Researcher: The target is a DUF357 domain-containing protein from a Candidatus Aenigmatarchaeota archaeon: MTEDLQTIAEREVARVDSIVERMSVIDQDRAASLRGVLMSYYQDCKGFFQAGKYLQCIEAAFICWAYVDAGLHLKVFSVPEDMQDIFTV

The starting binder is an antibody Fv: VH: QVHLVQSGAEVKKPGASVKVSCKASGYGVTLARMHWVRQAPGQRLEWMGWINLYNGKTRYSQKFQDRVTITRDTSASTAYMELSSLRSEDTAVYYCALRLLYTNIRAIHIWGQGTMVTVSS VL: DIVMTQSPDSLAVSLGERATINCKSSQNLFFLNTNINLLAWYQQKPGQPPKLLFYWASTRASGVPDRFSGSGSGTDFTLTISSLQAEDVAVYYCHQSYSGSLTFGGGTKVEIK

Structure prediction before any mutation:
Amino acid sequence: MTEDLQTIAEREVARVDSIVERMSVIDQDRAASLRGVLMSYYQDCKGFFQAGKYLQCIEAAFICWAYVDAGLHLKVFSVPEDMQDIFTV
Amino acid sequence: QVHLVQSGAEVKKPGASVKVSCKASGYGVTLARMHWVRQAPGQRLEWMGWINLYNGKTRYSQKFQDRVTITRDTSASTAYMELSSLRSEDTAVYYCALRLLYTNIRAIHIWGQGTMVTVSS
Amino acid sequence: DIVMTQSPDSLAVSLGERATINCKSSQNLFFLNTNINLLAWYQQKPGQPPKLLFYWASTRASGVPDRFSGSGSGTDFTLTISSLQAEDVAVYYCHQSYSGSLTFGGGTKVEIK
Repeated sequence: MTEDLQTIAEREVARVDSIVERMSVIDQDRAASLRGVLMSYYQDCKGFFQAGKYLQCIEAAFICWAYVDAGLHLKVFSVPEDMQDIFTV
Repeated sequence: QVHLVQSGAEVKKPGASVKVSCKASGYGVTLARMHWVRQAPGQRLEWMGWINLYNGKTRYSQKFQDRVTITRDTSASTAYMELSSLRSEDTAVYYCALRLLYTNIRAIHIWGQGTMVTVSS
Repeated sequence: DIVMTQSPDSLAVSLGERATINCKSSQNLFFLNTNINLLAWYQQKPGQPPKLLFYWASTRASGVPDRFSGSGSGTDFTLTISSLQAEDVAVYYCHQSYSGSLTFGGGTKVEIK
């Protein structure tokens, strides 16, 4: 069963919104650059969805996930225990 | 371009239940968190809870959690707020309101027209 | 839950004068420790649903007149009407969207003196 790009983009926007809502920055100085890039892709993800550019939206959403995952490994971000299953930590 | 339309006014007796509907229309409306907020005559806004229209997850204010149930239909574009065991102090205008998950606003920014619910004997 | 406290509960201001409404939160509202504050302001006129005035504390929503300004950071926020007009008679609410349990301030009723 093949999903269309809009359906996939909707799922990834909802997922990224939940991640960003529930995450915390635990080391402000060390996190600053990584957080800046995360915020840029997070805004791009939403902008692409609003413009109907669903492939680019999905790409930006996975980049957001990857930056959060990296921040978890570097111990500059945290997420609740029940959310850790979607990351590599 | 996104808008909300609520069901019409209701008159209920104490002890009854009321179910107010709210239909969202427009681009990406199911990618939204729909809130329910009430306002008794001359009183302040009171948050009751929300439903995520995309995944059906709900959250209720502590004041209402024992009496309120928020649901959505299979299309996920219509939500319902049911308040049970009505009392006269539940007389209020009930609003639905949206936060779209795909905008940077991250606040409620789309409101329904309100539904007056009157509870009287 | 994050407690939102508005002051004053009501104020009467002469036409053309400045109205100032304060809002305090029980914790900071910094989005991911950036300069973005997850604080919004609403205007509600009698018989109408609320209307968004500002989000991110100081970012003006579409169609909001220049006489309105939002400011503040962290836990202390201000809505200012630089020159009150008759149509500005309303109740004003602050609202935090930092947590999933949304809370509103108690409201500030603005009247013409």

How does it sit?

Modeller: It lies mostly against helices. H: and L: mark heavy and light chain residues, numbered sequentially along each chain; unprefixed residues are the target's. H:Y27 and H:Y102 meet F49 and Q50, while H:L31 and H:Y54 cover the area around E10 and A14. H:R33 pairs with E21, and H:R99 and H:R106 with D17. CDR-L1 spans V20, M23, Q28, R35, M39 and Y42. All structures and binding effects here are computed and would need experimental confirmation. Each round is compared with the reference, the best design so far.

Researcher: What happens to affinity when H:R33L+L:F31Y is introduced?

Modeller: Predicted affinity falls sharply, and no reliable pose emerges. Leucine cannot keep the salt bridge to E21, and tyrosine adds a hydroxyl where L:F31 meets the hydrophobic V20, M39 and Y42. Either could be responsible.

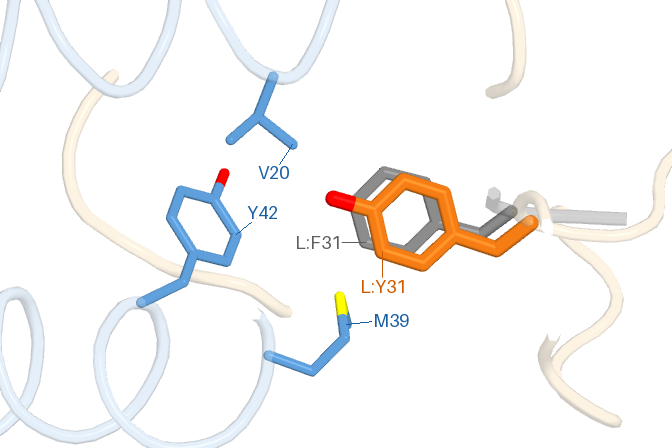
L:F31Y is overlaid on the reference pose near V20, M39 and Y42, with the old side chain gray, the new orange and target residues blue. Each close-up shows one of several predicted models, with close polar atoms joined by dashes; the text counts only contacts that most of the models share.

Researcher: Would H:T103Q+L:S99N count as affinity-maturing?

Modeller: No, it severely erodes predicted affinity. In the reference, the H:T103 backbone hydrogen-bonds to K46, and L:S99 has no lasting contact. The variant cannot be placed with confidence, so the cause is unclear.

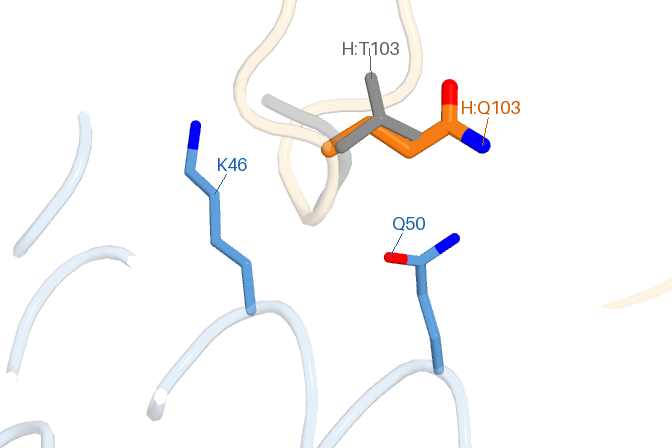
H:T103Q is overlaid on the reference pose near K46 and Q50.

Researcher: Does L:N33G make this a weaker binder?

Modeller: Yes, it is predicted to be weaker. The CDR-L1 asparagine rests against Q28 and hydrogen-bonds to R35 through its backbone. Glycine only grazes both, perhaps because removing the side chain also loosens the loop.

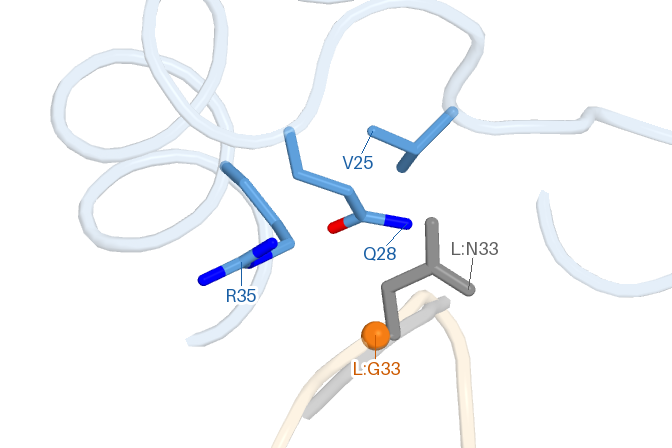
L:N33G is shown with V25, Q28 and R35.

Researcher: If the reference acquires H:G28A, which way does binding move?

Modeller: Far downward, the prediction says, with no dependable pose. This CDR-H1 glycine has no steady target contact to lose. Possibly the loop needs a backbone shape that alanine disfavors.

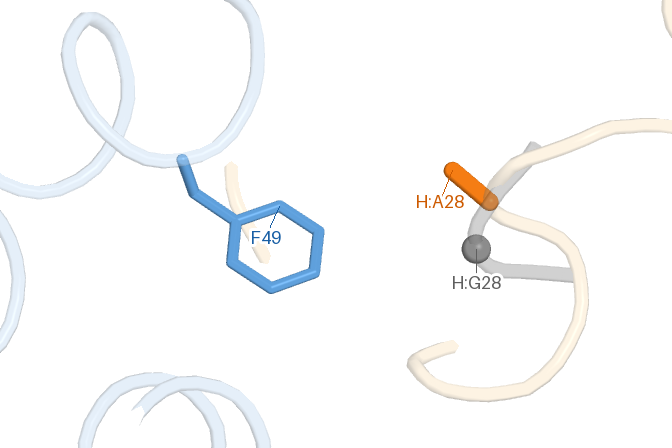
H:G28A is overlaid on the reference pose near F49.

Researcher: What happens to affinity with H:R106Y+L:N33M?

Modeller: Computed affinity drops steeply. H:Y106 rests on Y42 but lacks arginine's hydrogen bond to it and salt bridge to D17. L:M33 lies against M23, V25, R35 and M39, without the backbone bond to R35. Although L:L32 gains Q28 and L:N35 bonds to R35, L:F31 leaves M39 and Y42, and H:L101 loses its backbone bond to K46. The new packing apparently cannot compensate.

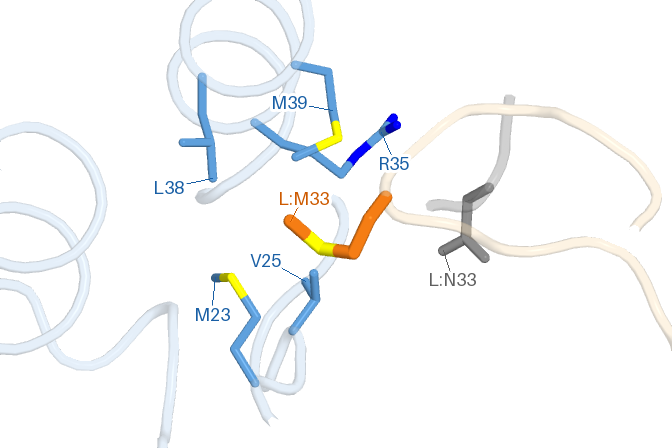
L:N33M is shown with M23, V25, R35, L38 and M39, with the reference overlaid on the new pose.

Researcher: Would H:L31N mature affinity?

Modeller: No, modelled affinity erodes greatly, and the pose is uncertain. This CDR-H1 leucine nestles among E10, V13, A14 and F49. Polar asparagine probably suits that largely nonpolar patch poorly.

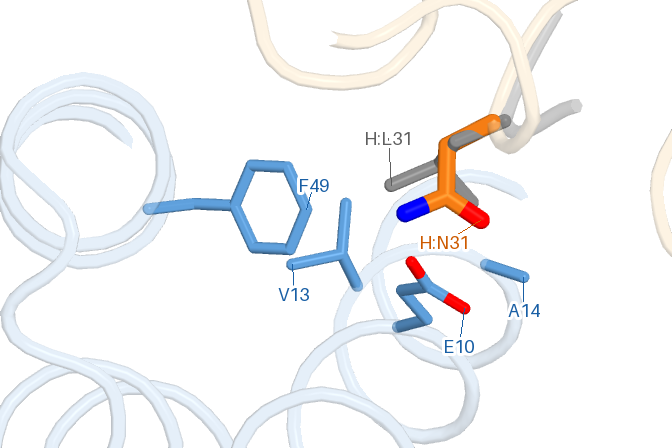
H:L31N is overlaid on the reference pose near E10, V13, A14 and F49.

Researcher: Does H:R33K+H:Y102V weaken the binder?

Modeller: Yes, predicted binding is much weaker, with no trustworthy pose. Lysine keeps the charge that pairs with E21 but has less reach, while valine offers F49 and Q50 less surface than the CDR-H3 tyrosine. Their effects cannot be separated.

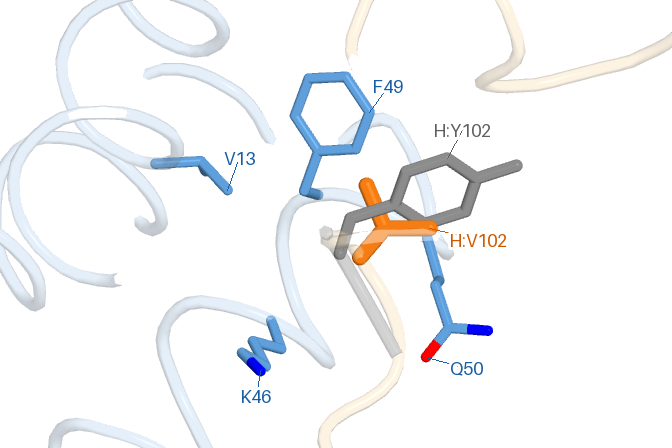
H:Y102V is overlaid on the reference pose near V13, K46, F49 and Q50.

Researcher: Where would binding move with H:Y27E+L:F31Y?

Modeller: Steeply downward, by prediction, and the pose is unresolved. H:Y27 lies against F49 and Q50 and hydrogen-bonds to the F49 backbone and the target's Y54. Glutamate swaps that ring for a charge. L:F31Y again brings a hydroxyl toward V20, M39 and Y42, but neither replacement is isolated.

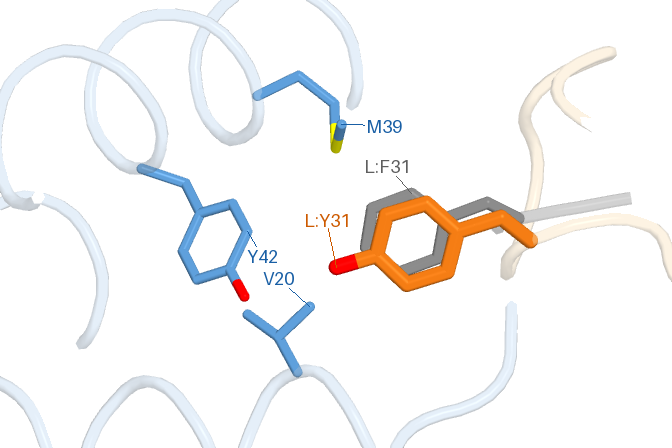
L:F31Y is overlaid on the reference pose near V20, M39 and Y42.

Researcher: What does H:Y27W+H:R99D do to affinity?

Modeller: Predicted affinity falls a long way. Tryptophan still meets F49 and Q50 and bonds to the target's Y54, though not to the F49 backbone. H:D99 loses the D17 salt bridge, the pose shifts, and H:R106 lets go of D17 and Y42. Repulsion between H:D99 and D17 is plausible, but tryptophan may contribute.

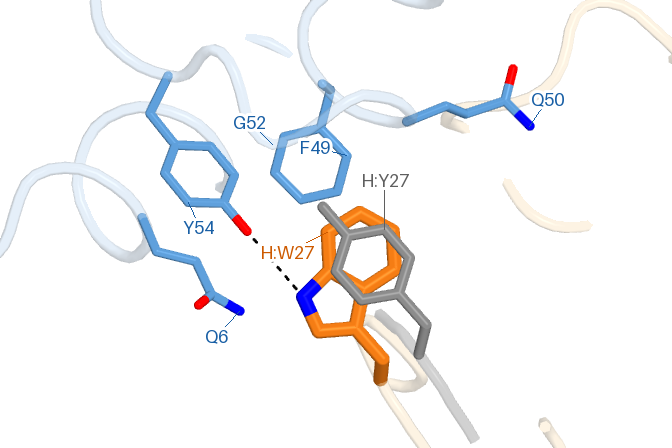
H:Y27W is shown with the target's Q6, F49, Q50, G52 and Y54.

Researcher: Would H:T103D+H:N104T be affinity-maturing?

Modeller: Yes, it matures predicted affinity and becomes the reference. In CDR-H3, H:T104 keeps asparagine's contact with Q43 and adds K46, while H:D103 gives up the backbone bond and only brushes K46. H:L101 gains A14. H:R106 loses its bonds to D17 and Y42, but also its closeness to the like-charged K46. Better packing and charge balance around that lysine may explain the gain, which belongs to the pair.

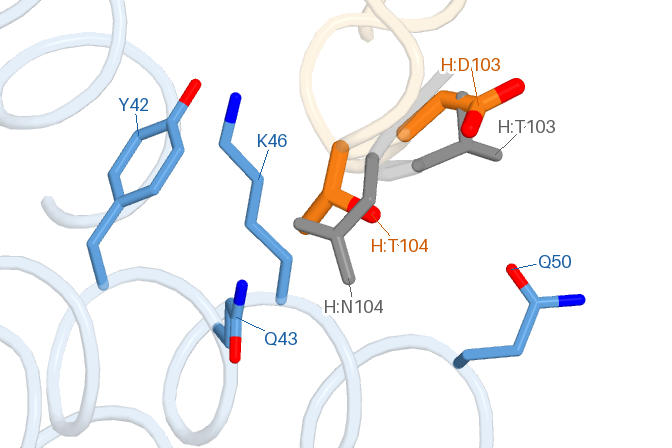
H:T103D+H:N104T is shown with Y42, Q43, K46 and Q50.

Researcher: Does L:F31T make that reference a weaker binder?

Modeller: Yes, it is modelled as weaker. Small, polar threonine does not hold the ring's contacts with V20, M39 and Y42. L:L32 loses M23, and L:N33 trades Q28 and R35 for bonds to the V20 and M23 backbones. H:D103 gains a backbone bond to K46, apparently too little to offset the losses.

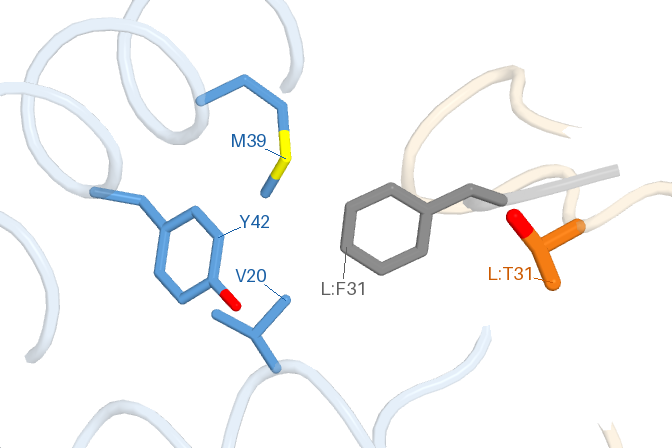
L:F31T is shown with V20, M39 and Y42.

Researcher: If the reference acquires L:F31L, which way does binding go?

Modeller: Far downward is the expectation, with no convincing pose. Leucine is hydrophobic too, so the V20, M39 and Y42 patch seems to favor phenylalanine's flat shape. The contacts do not explain why leucine fares worse than threonine.

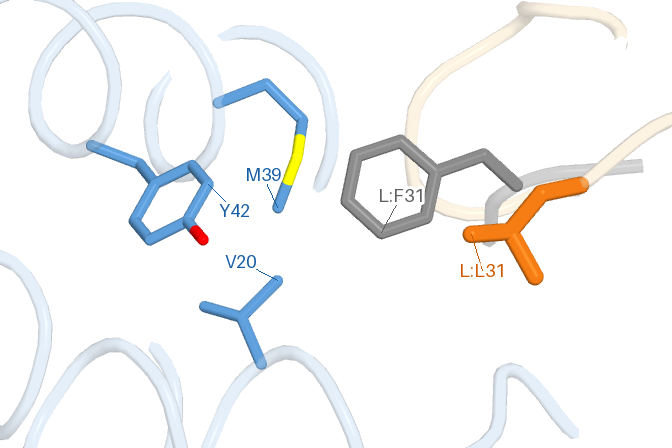
L:F31L is shown with V20, M39 and Y42.

Researcher: What happens to affinity with H:L101F?

Modeller: Computed affinity plunges, and the binder has no clear placement. This CDR-H3 leucine fits against A14 and D17 while its backbone bonds to K46. A rigid ring may be too bulky there.

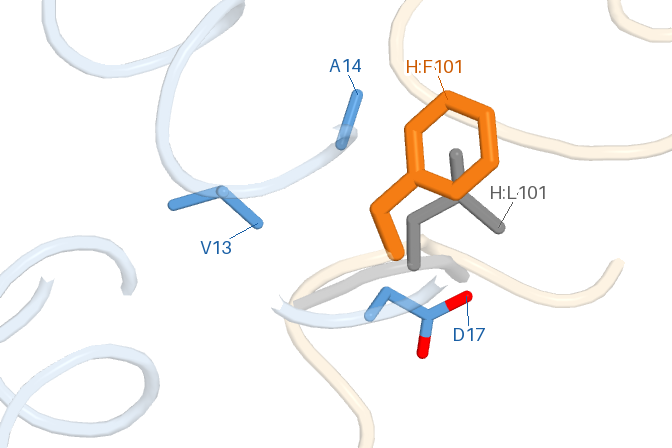
H:L101F is overlaid on the reference pose near V13, A14 and D17.

Researcher: Is H:Y54F+L:T34S an affinity-maturing change?

Modeller: No, it erodes predicted affinity heavily and leaves the pose in doubt. The CDR-H2 tyrosine, which lies on E10, R11 and A14, loses its hydroxyl. The CDR-L1 threonine against R35 loses a methyl. This round cannot apportion the effect.

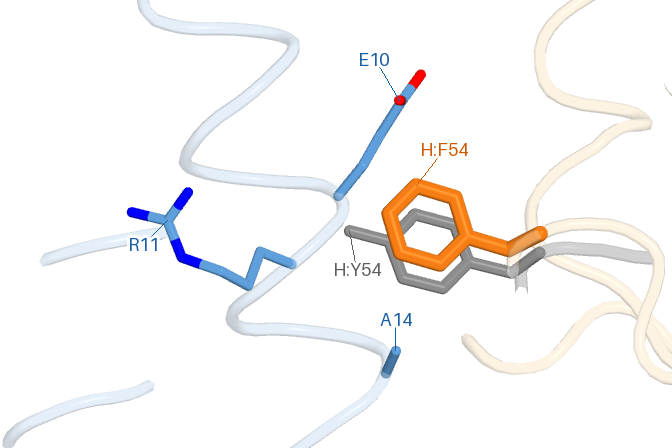
H:Y54F is overlaid on the reference pose near E10, R11 and A14.

Researcher: Does L:T34S alone weaken binding?

Modeller: Yes, predicted binding is far weaker. Serine leaves R35 and merely skims M39. L:F31 loses M39 and Y42, L:L32 trades M23 for Q28, and L:N33 gains a bond to the V20 backbone. Threonine's methyl may help seat the whole loop. This could account for the previous round, leaving the effect of H:Y54F unknown.

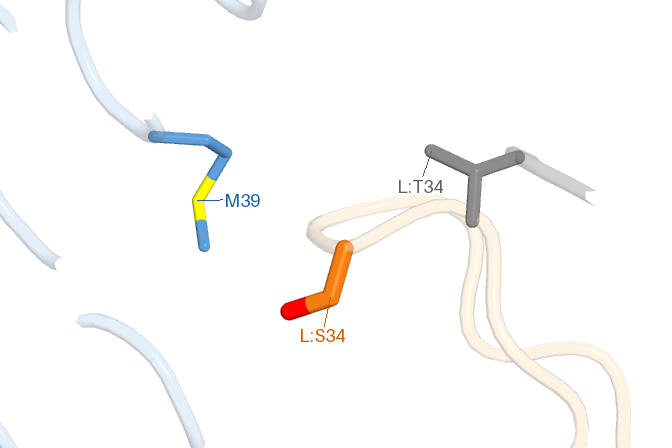
L:T34S is shown with M39, with the reference overlaid on the new pose.

Researcher: Which direction would H:R99Y+H:L101Q move binding?

Modeller: Sharply downward, as computed, without a credible pose. Tyrosine cannot form the salt bridge to D17, and glutamine puts a polar group where leucine meets A14 and D17. Both may matter.

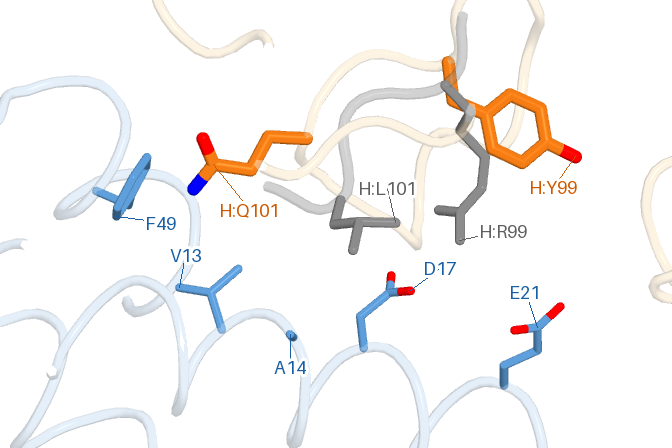
H:R99Y+H:L101Q is overlaid on the reference pose near V13, A14, D17, E21 and F49.

Researcher: What happens to affinity when L:G100S is introduced?

Modeller: Predicted affinity rises, and this becomes the reference. Glycine and serine at this CDR-L3 position both just graze E21, so their contacts do not explain it. Serine might steady the loop.

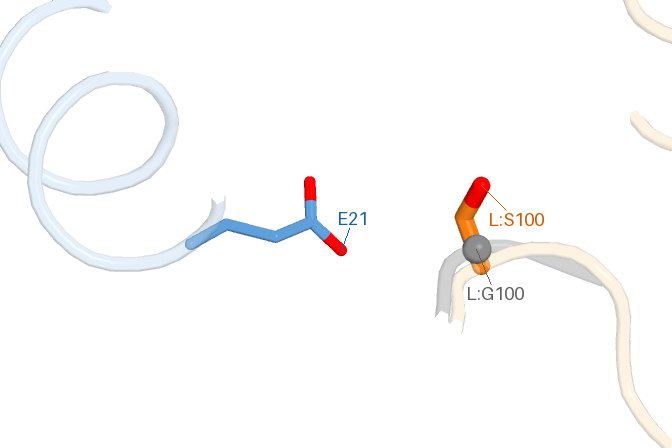
L:G100S is shown with E21.

Researcher: Would H:R106W mature affinity?

Modeller: No, it erodes modelled affinity. In this reference the CDR-H3 arginine only brushes E21 and Y42, whereas tryptophan presses against D17, E21 and Y42. Covering two acidic groups without a balancing charge may cost more than the added packing returns.

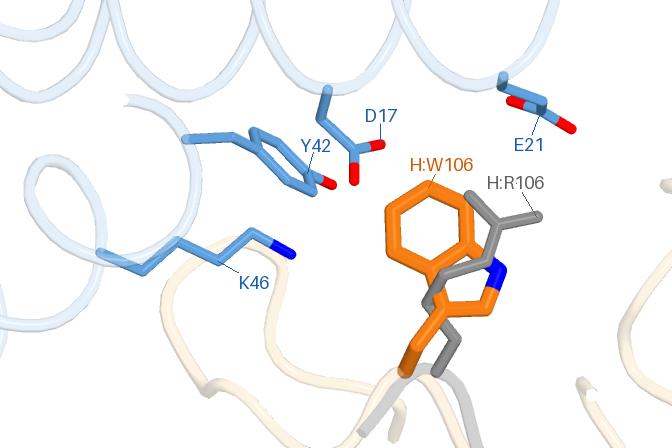
H:R106W is shown with D17, E21, Y42 and K46.

Researcher: Which design comes out best?

Modeller: The one carrying H:T103D+H:N104T+L:G100S. It is predicted to bind far better than the start, with a confidently modelled interface in which L:L32 and L:N33 also reach V25. Its sequence is: VH: QVHLVQSGAEVKKPGASVKVSCKASGYGVTLARMHWVRQAPGQRLEWMGWINLYNGKTRYSQKFQDRVTITRDTSASTAYMELSSLRSEDTAVYYCALRLLYDTIRAIHIWGQGTMVTVSS VL: DIVMTQSPDSLAVSLGERATINCKSSQNLFFLNTNINLLAWYQQKPGQPPKLLFYWASTRASGVPDRFSGSGSGTDFTLTISSLQAEDVAVYYCHQSYSSSLTFGGGTKVEIK

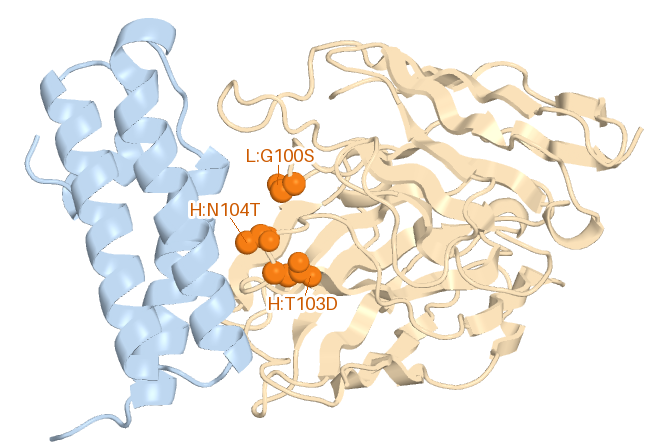
The whole final complex is shown with the target pale blue, the binder pale orange and side chains that differ from the start as orange spheres.

Researcher: What does this target want from a binder?

Modeller: The predictions favor closely fitted nonpolar side chains: leucines at H:31 and H:101 around A14, and phenylalanine at L:31 against V20, M39 and Y42. Single replacements also support asparagine at L:33 and threonine at L:34 beside R35, glycine at H:28 and serine at L:100. Near K46, aspartate at H:103 and threonine at H:104 are favored together.

The best design keeps arginines at H:33 and H:99 for E21 and D17, and tyrosines at H:27, H:54 and H:102 against the helices, though that evidence comes only from contacts and paired replacements. The predictions argue against adding polarity to the hydrophobic patches, putting bulky rings beside D17 and trimming CDR-L1 side chains, even by one methyl.